# Designing a minibinder against an acyl carrier protein

A serine, the conserved anchor for the arm that carries acyl groups, marks this site on an acyl carrier protein from Actinomycetes. Our binder is a helical miniprotein of 94 residues. The complexes described here are models, and every binding outcome is a prediction drawn from them, not a measurement.

Target: MGGTLARLLADVAHVDEVPLDSHFFHDLGADSLVMAHFCARVRKRPDLPSVSMRDIYRHPTIRDLTAA

Starting binder: NNKSEEEKEKEKLIEEAEDILEEAMELAREVIKDKDKDEEDEEELKMAKAFLHTLIRYIENVFDIEPNEKKRKKLMKKLRKLKHLFKKLKKKIN

Here is the predicted structure of the unmutated complex.
């Protein structure tokens, strides 16, 4: 699950990869628009649990999102 | 389909912005719920307001590119719901 989320975020953010411990805002340099696109893409995947914008700022790495 | 590439690109952008609108609506409703219960965290509230401000400006800019007046009015009606929630969220703090 974490690998799928990381690949999806990499696609949305237009980067080659997203390390599982990379902070979305501080390390990846994403903004709220990038993360909103990510949340929307995840919601459209029936094989993935939904990720809200609130989850993003409370759990700001892929590893944190998957543990929650 | 007789649509140009530009028209297809605009339709995709608008559809994506509608998806983003739904994410923003969810955030706004969750934060208002916490605020109504006196359970909001000040730093989370600041973060949520910053997120919503950015998203509203983006969505409005994208919805403005819809050339059909009737469709554009429908899109702006959806955005007004989000703007209303945002104003409600700001009311007691500012």
């Amino acid at each position: 699950m974490g690998g799928t989320l990381a690949r999806l975020l990499a696609d949305v953010a237009h980067v080659d990869e997203v390390p599982l411990d990379s902070h979305f805002f501080h390390d990846l340099g994403a903004d709220s628009l990038v993360m909103a696109h990510f949340c929307a893409r995840v919601r459209k995947r029936p094989d993935l649990p939904s990720v809200s914008m609130r989850d993003i700022y409370r759990h700001p790495t892929i590893r944190d999102l998957t543990a929650a | 389909n007789n649509k140009s590439e530009e028209e297809k690109e605009k339709e995709k952008l608008i559809e994506e912005a509608e998806d983003i609108l739904e994410e923003a609506m969810e955030l706004a409703r969750e934060v208002i719920k916490d605020k109504d219960k006196d359970e909001e965290d000040e730093e989370e509230l600041k973060m949520a307001k910053a997120f919503l401000h950015t998203l509203i400006r983006y969505i409005e800019n994208v919805f403005d590119i819809e050339p059909n007046e009737k469709k554009r009015k429908k899109l702006m009606k959806k955005l007004r719901k989000l703007k209303h929630l945002f104003k409600k969220l700001k009311k007691k703090i500012n």

Each round makes several substitutions in the binder and is compared with the reference, the best design so far.

## Round 1

The binder's E26 pairs with target R43, E30 touches target R54, L55 covers target L33 and A36, and Y58 also meets L33. What does E26->Y/E30->T/L55->Q/Y58->A do?

It is predicted to destabilize the complex greatly. Y26 trades the salt bridge for contact with target S52, and T30 still reaches R54. Q55 keeps only L33, and A58 touches nothing. Poorer nonpolar cover for L33 may contribute.

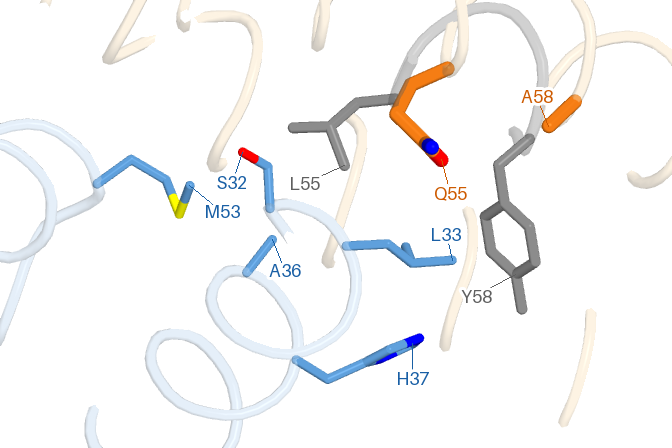
L55->Q/Y58->A near target L33 and A36, with old side chains gray, new ones orange and target residues blue. Throughout, dashed lines are the polar contacts of just the one model drawn; only those that persist from model to model count as bonds in the text.

## Round 2

Binder E23 lies against target C39 and A40 and, like E26, pairs with R43. On the second helix, E44 meets target Y57 and R58, while F51 touches target F25, S32, M53 and Y57. How does E23->S/E26->P/E44->Y/F51->L fare?

By the model, it is far less likely to bind. No reliable placement emerges, so explanations are tentative: both acidic partners of R43 are gone, and proline tends to disrupt helices.

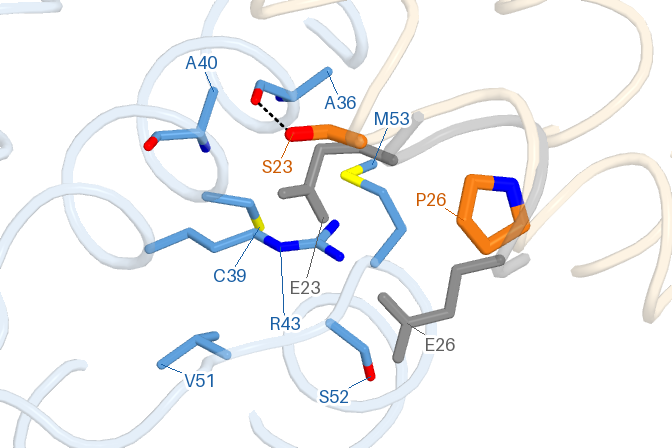
E23->S/E26->P near target C39, A40 and R43.

## Round 3

Along the binder's first helix, D19 pairs with target K44, L27 touches target M53 and R54, E30 rests against R54, and D34 pairs with it. What follows from D19->I/L27->I/E30->S/D34->E?

The model finds binding far less likely and cannot place the binder confidently. Isoleucine cannot form a salt bridge with K44, one possible cost among several.

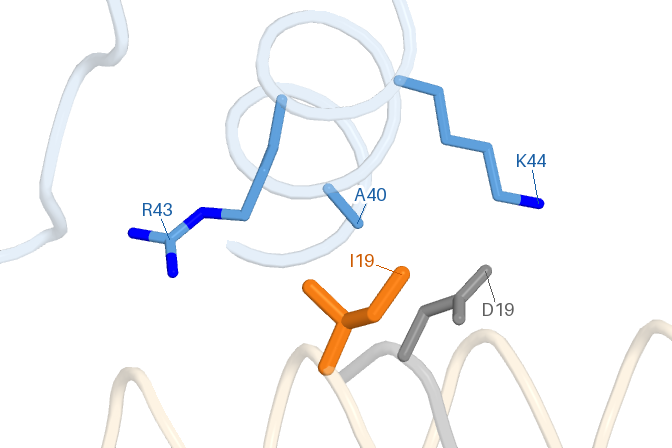
D19->I near target A40, R43 and K44.

## Round 4

Binder E23 and E26 still face target R43, E44 faces target Y57 and R58, and F51 sits by target S32 and M53. What about E23->Y/E26->W/E44->D/F51->V?

The predicted destabilization is large. Y23 touches target C39 and A40, and W26 touches R43, but neither offers a charge. D44 pairs with target R54 and R58, while V51 retains only M53. The new rings apparently cannot offset the lost charges and the smaller side chain at 51.

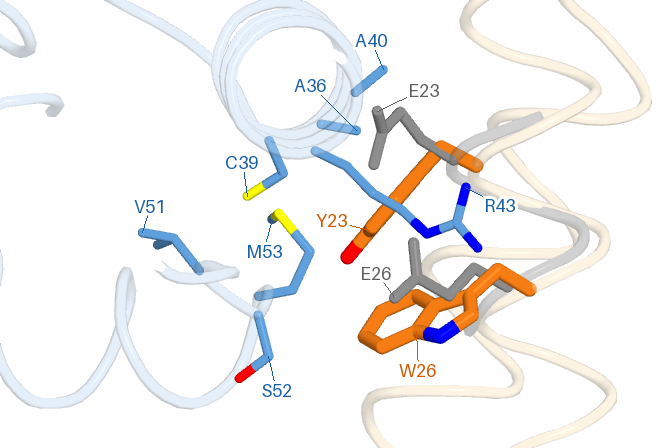
E23->Y/E26->W near target C39, A40 and R43, with the old binder laid onto the new pose.

## Round 5

Binder E30 touches target R54, and E44 meets target Y57 and R58; L21 and K92 have no steady target contact. How does L21->M/E30->Q/E44->L/K92->V compare?

This design is more likely to bind, by the model, and becomes the reference. Q30 keeps R54, and L44 gives up the R58 salt bridge to lie against R54 and Y57. Leucine may suit the aromatic ring and the arginine's hydrocarbon stem. M21 and V92 remain out of contact.

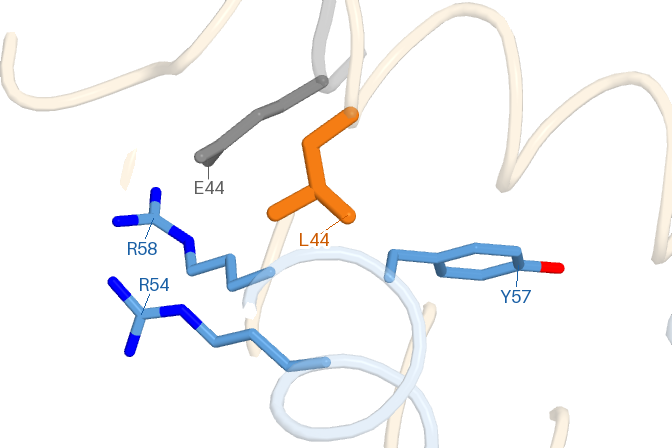
E44->L near target R54, Y57 and R58.

## Round 6

Binder I20 covers target A36 and H37, E23 pairs with target R43, D41 in a loop pairs with target R58, and L44 meets target R54 and Y57. What comes of I20->M/E23->M/D41->W/L44->D?

These substitutions are predicted to destabilize the complex. M20 adds target L33, M23 touches R43 without pairing, and W41 only grazes R58. D44 pairs with R54 and R58 but leaves Y57, suggesting that salt bridges here do not repay the losses.

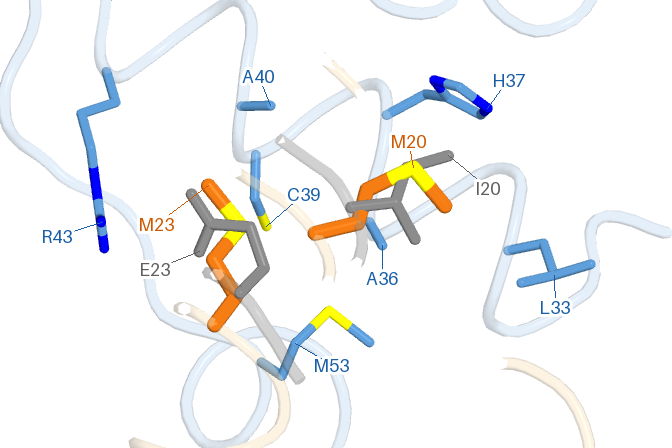
E23->M/I20->M near target A36, H37, A40 and R43.

## Round 7

Binder E16 touches target H37, L27 spans target M53, R54 and Y57, and M47 also meets Y57; I59 makes no steady contact. What is the effect of E16->I/L27->F/M47->Q/I59->V?

The combination is predicted to stabilize the complex and is carried forward. I16, F27 and Q47 keep their predecessors' partners, while binder I20 and T54 gain target L33. The larger F27 may fill its space better, though its contribution is not isolated.

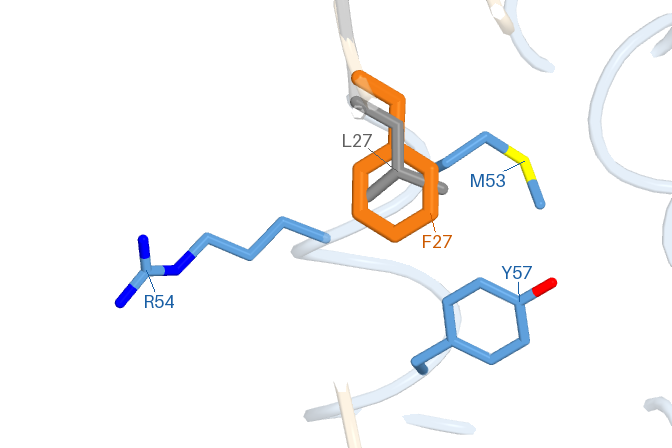
L27->F near target M53, R54 and Y57.

## Round 8

Binder D41 now only brushes target R58, L44 meets target R54 and Y57, and T54 and L55 both touch target L33. Where does D41->Q/L44->Y/T54->Y/L55->Y lead?

Binding becomes far less likely in the model, with no dependable pose. The bulky tyrosines may crowd the second helix away from the target.

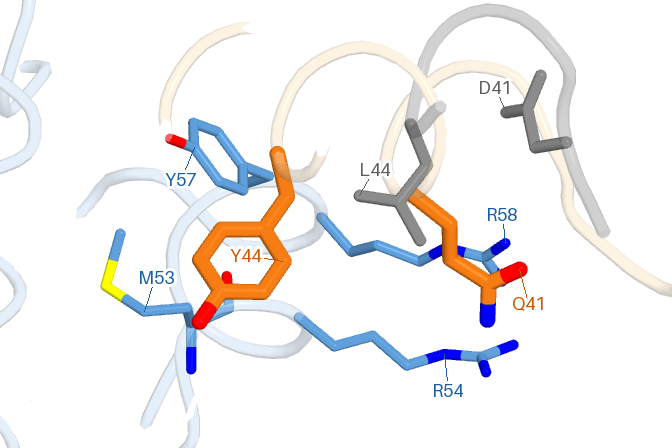
L44->Y/D41->Q near target R54, Y57 and R58, with the variant laid onto the earlier design's pose.

## Round 9

Binder E23 pairs with target R43, and E40 with target R58. F51 touches target S32, L33, A36 and M53, and Y58 touches L33. What happens with E23->F/E40->K/F51->S/Y58->M?

The pose shifts, and the complex is predicted to be much less stable. F23 spreads across target A36, C39, A40, R43 and M53, S51 hydrogen-bonds to S32, and K40 and M58 lose contact. Broader packing at 23 apparently cannot make up for the missing salt bridges and second-helix rings.

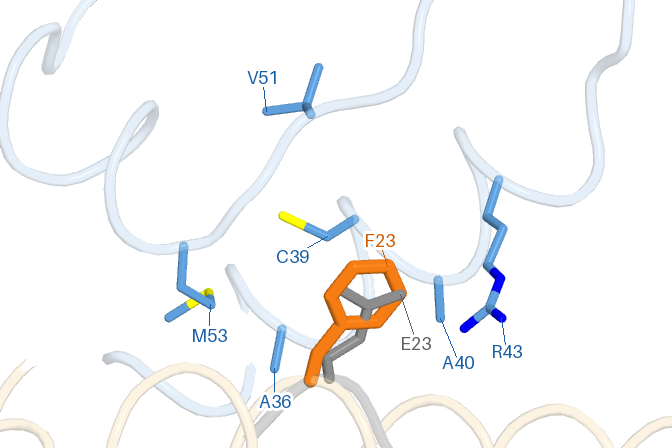
E23->F near target A36, C39, A40, R43 and M53.

## Round 10

Binder I20 covers target L33, A36 and H37, E40 pairs with target R58, and L55 touches L33; V62 has no steady partner. How does I20->Q/E40->G/L55->T/V62->L do?

It is far less likely to bind, by the model. Q20 hydrogen-bonds to the backbone of L33 but leaves H37, G40 loses R58, and T55 scarcely reaches L33. More polar surroundings may suit that leucine poorly.

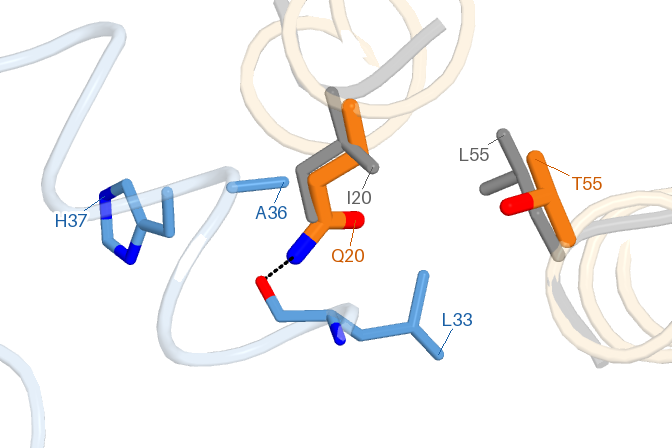
I20->Q/L55->T near target L33, A36 and H37.

## Round 11

Binder I20 and E40 have the same partners as before, while D36 and R72 have none. What does I20->Q/D36->R/E40->G/R72->A bring?

Predicted stability is about unchanged, and the reference stays. Q20 makes the same backbone hydrogen bond and touches target A36 and H37; G40 again loses target R58. Both substitutions thus seem tolerable, pointing to L55->T or V62->L in round 10.

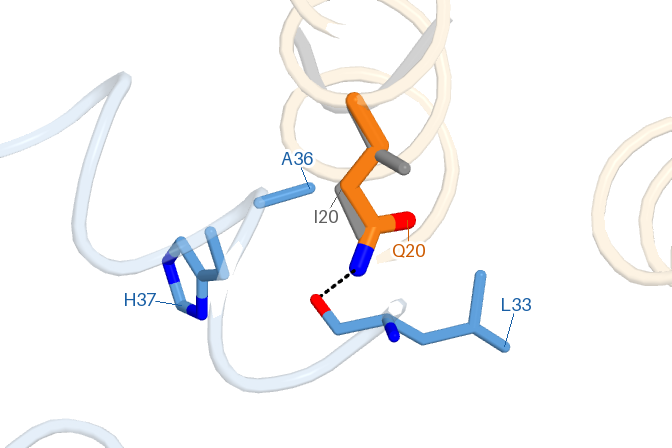
I20->Q near target L33, A36 and H37.

## Round 12

Binder I20 and L55 both touch target L33, with I20 extending to A36 and H37; N1 and A50 lack steady contacts. What of N1->S/I20->D/A50->D/L55->V?

The model makes this variant far less likely to bind. D20 keeps only a hydrogen bond to H37, and V55 hardly reaches L33. A short, charged side chain at 20 probably suits this largely nonpolar patch badly.

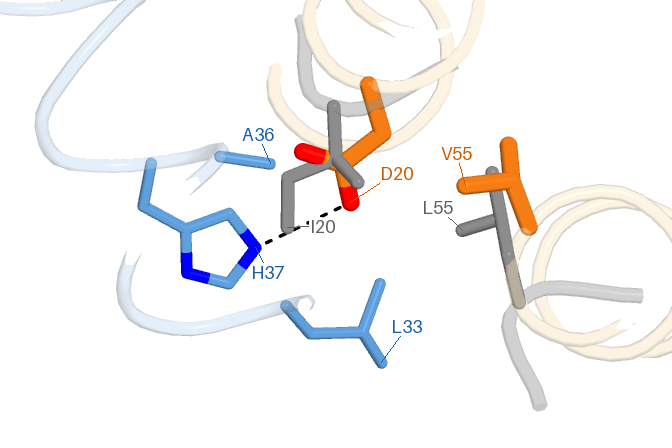
I20->D/L55->V near target L33, A36 and H37.

## Round 13

Binder E26 has lacked its salt bridge with target R43 since round 5. V31 and K35 make no steady contact, and L55 touches target L33. How does E26->I/V31->L/K35->V/L55->V turn out?

It is predicted to stabilize the complex and becomes the reference. I26 rests against R43, perhaps usefully covering its stem, and binder Q30 hydrogen-bonds to target S52. V55 again only grazes L33, so it is unlikely to explain round 12 alone.

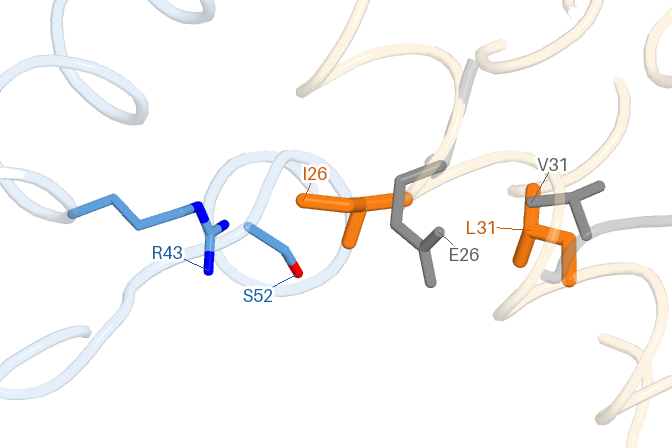
E26->I/V31->L near target R43 and S52.

## Round 14

Binder I26 touches target R43, and D34 pairs with target R54; E5 and K46 have no steady partners. What results from E5->P/I26->K/D34->A/K46->A?

By the model, binding is about as likely as before, and the reference stands. K26 still touches R43 despite their like charges, while A34 loses R54. Neither a nonpolar residue at 26 nor that salt bridge appears essential.

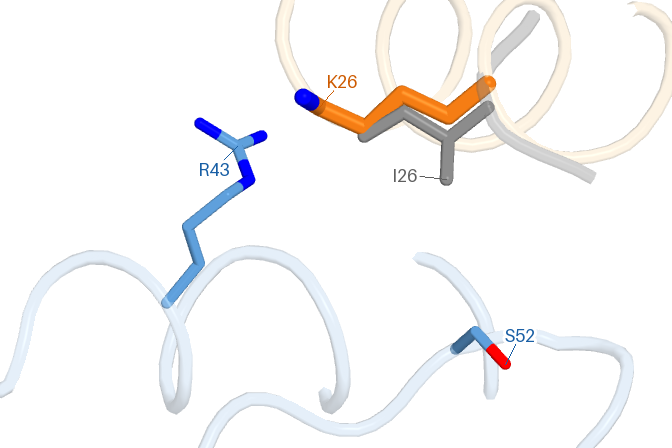
I26->K near target R43 and S52.

## Round 15

Binder F51 touches target S32, A36 and M53, Y58 covers target L33, and V55 brushes it; E69 makes no steady contact. What does F51->L/V55->A/Y58->H/E69->K change?

The complex is predicted to be less stable. L51 loses A36, and A55 and H58 both leave L33. Smaller side chains probably leave this patch underpacked.

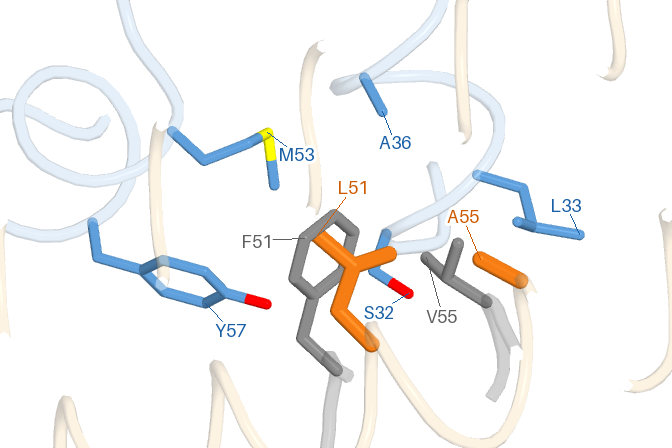
F51->L/V55->A near target S32, L33, A36 and M53.

## Round 16

Binder E23 covers target A36, C39 and A40 while pairing with R43, which I26 also touches. D34 pairs with target R54, and T54 meets target L33. How does E23->D/I26->T/D34->M/T54->S compare?

A large destabilization is predicted. D23 keeps the salt bridge but loses the packing, T26 and S54 lose contact, and M34 only skims target R54 and R58. Reach seems to matter at 23 as well as charge.

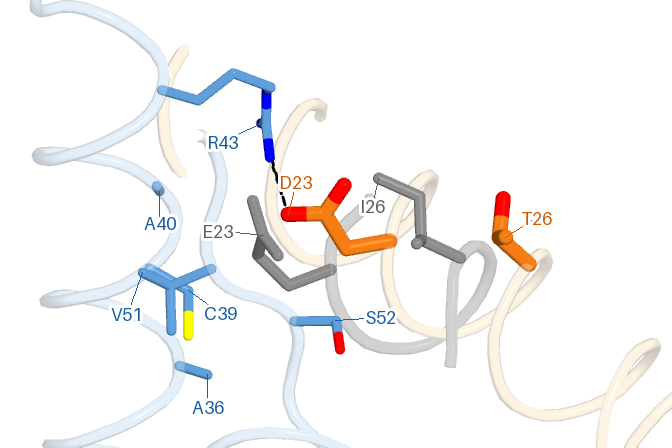
E23->D/I26->T near target A36, C39, A40 and R43.

## What this target wants

The best design is that of round 13, which also carries the substitutions from rounds 5 and 7. By the model, it is far more likely to bind than the starting design, and its interface is predicted with confidence.

Final binder: NNKSEEEKEKEKLIEIAEDIMEEAMIFARQLIKDVDKDEEDEELLKQAKAFLHTVIRYVENVFDIEPNEKKRKKLMKKLRKLKHLFKKLKKVIN

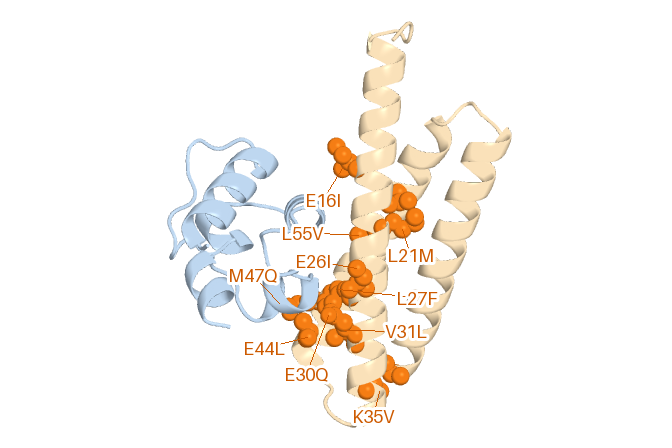
The final complex, with the target pale blue, the binder pale orange and side chains that differ from the start as orange spheres.

Because substitutions come in groups, preferences at single positions are inferences. On the binder's first helix, the predictions favor glutamate at 23, long enough to cover target A36, C39 and A40 while pairing with R43. They also favor keeping D19 opposite target K44 and an uncharged residue at 20 over target L33, A36 and H37. Binder I16 meets H37, I26 lies along R43, and Q30 hydrogen-bonds to target S52.

Around target M53, R54 and Y57, the predictions favor nonpolar packing from binder F27 and L44, with Q47 alongside. Binder F51 covers target S32, A36 and M53, while binder T54 and Y58 cover target L33, with leucine or valine at 55. The salt bridges from binder positions 34 and 40 look dispensable.

The predictions argue against replacing E23, putting aspartate at 20 or 44, giving up F51 or Y58, or crowding the second helix with several new tyrosines.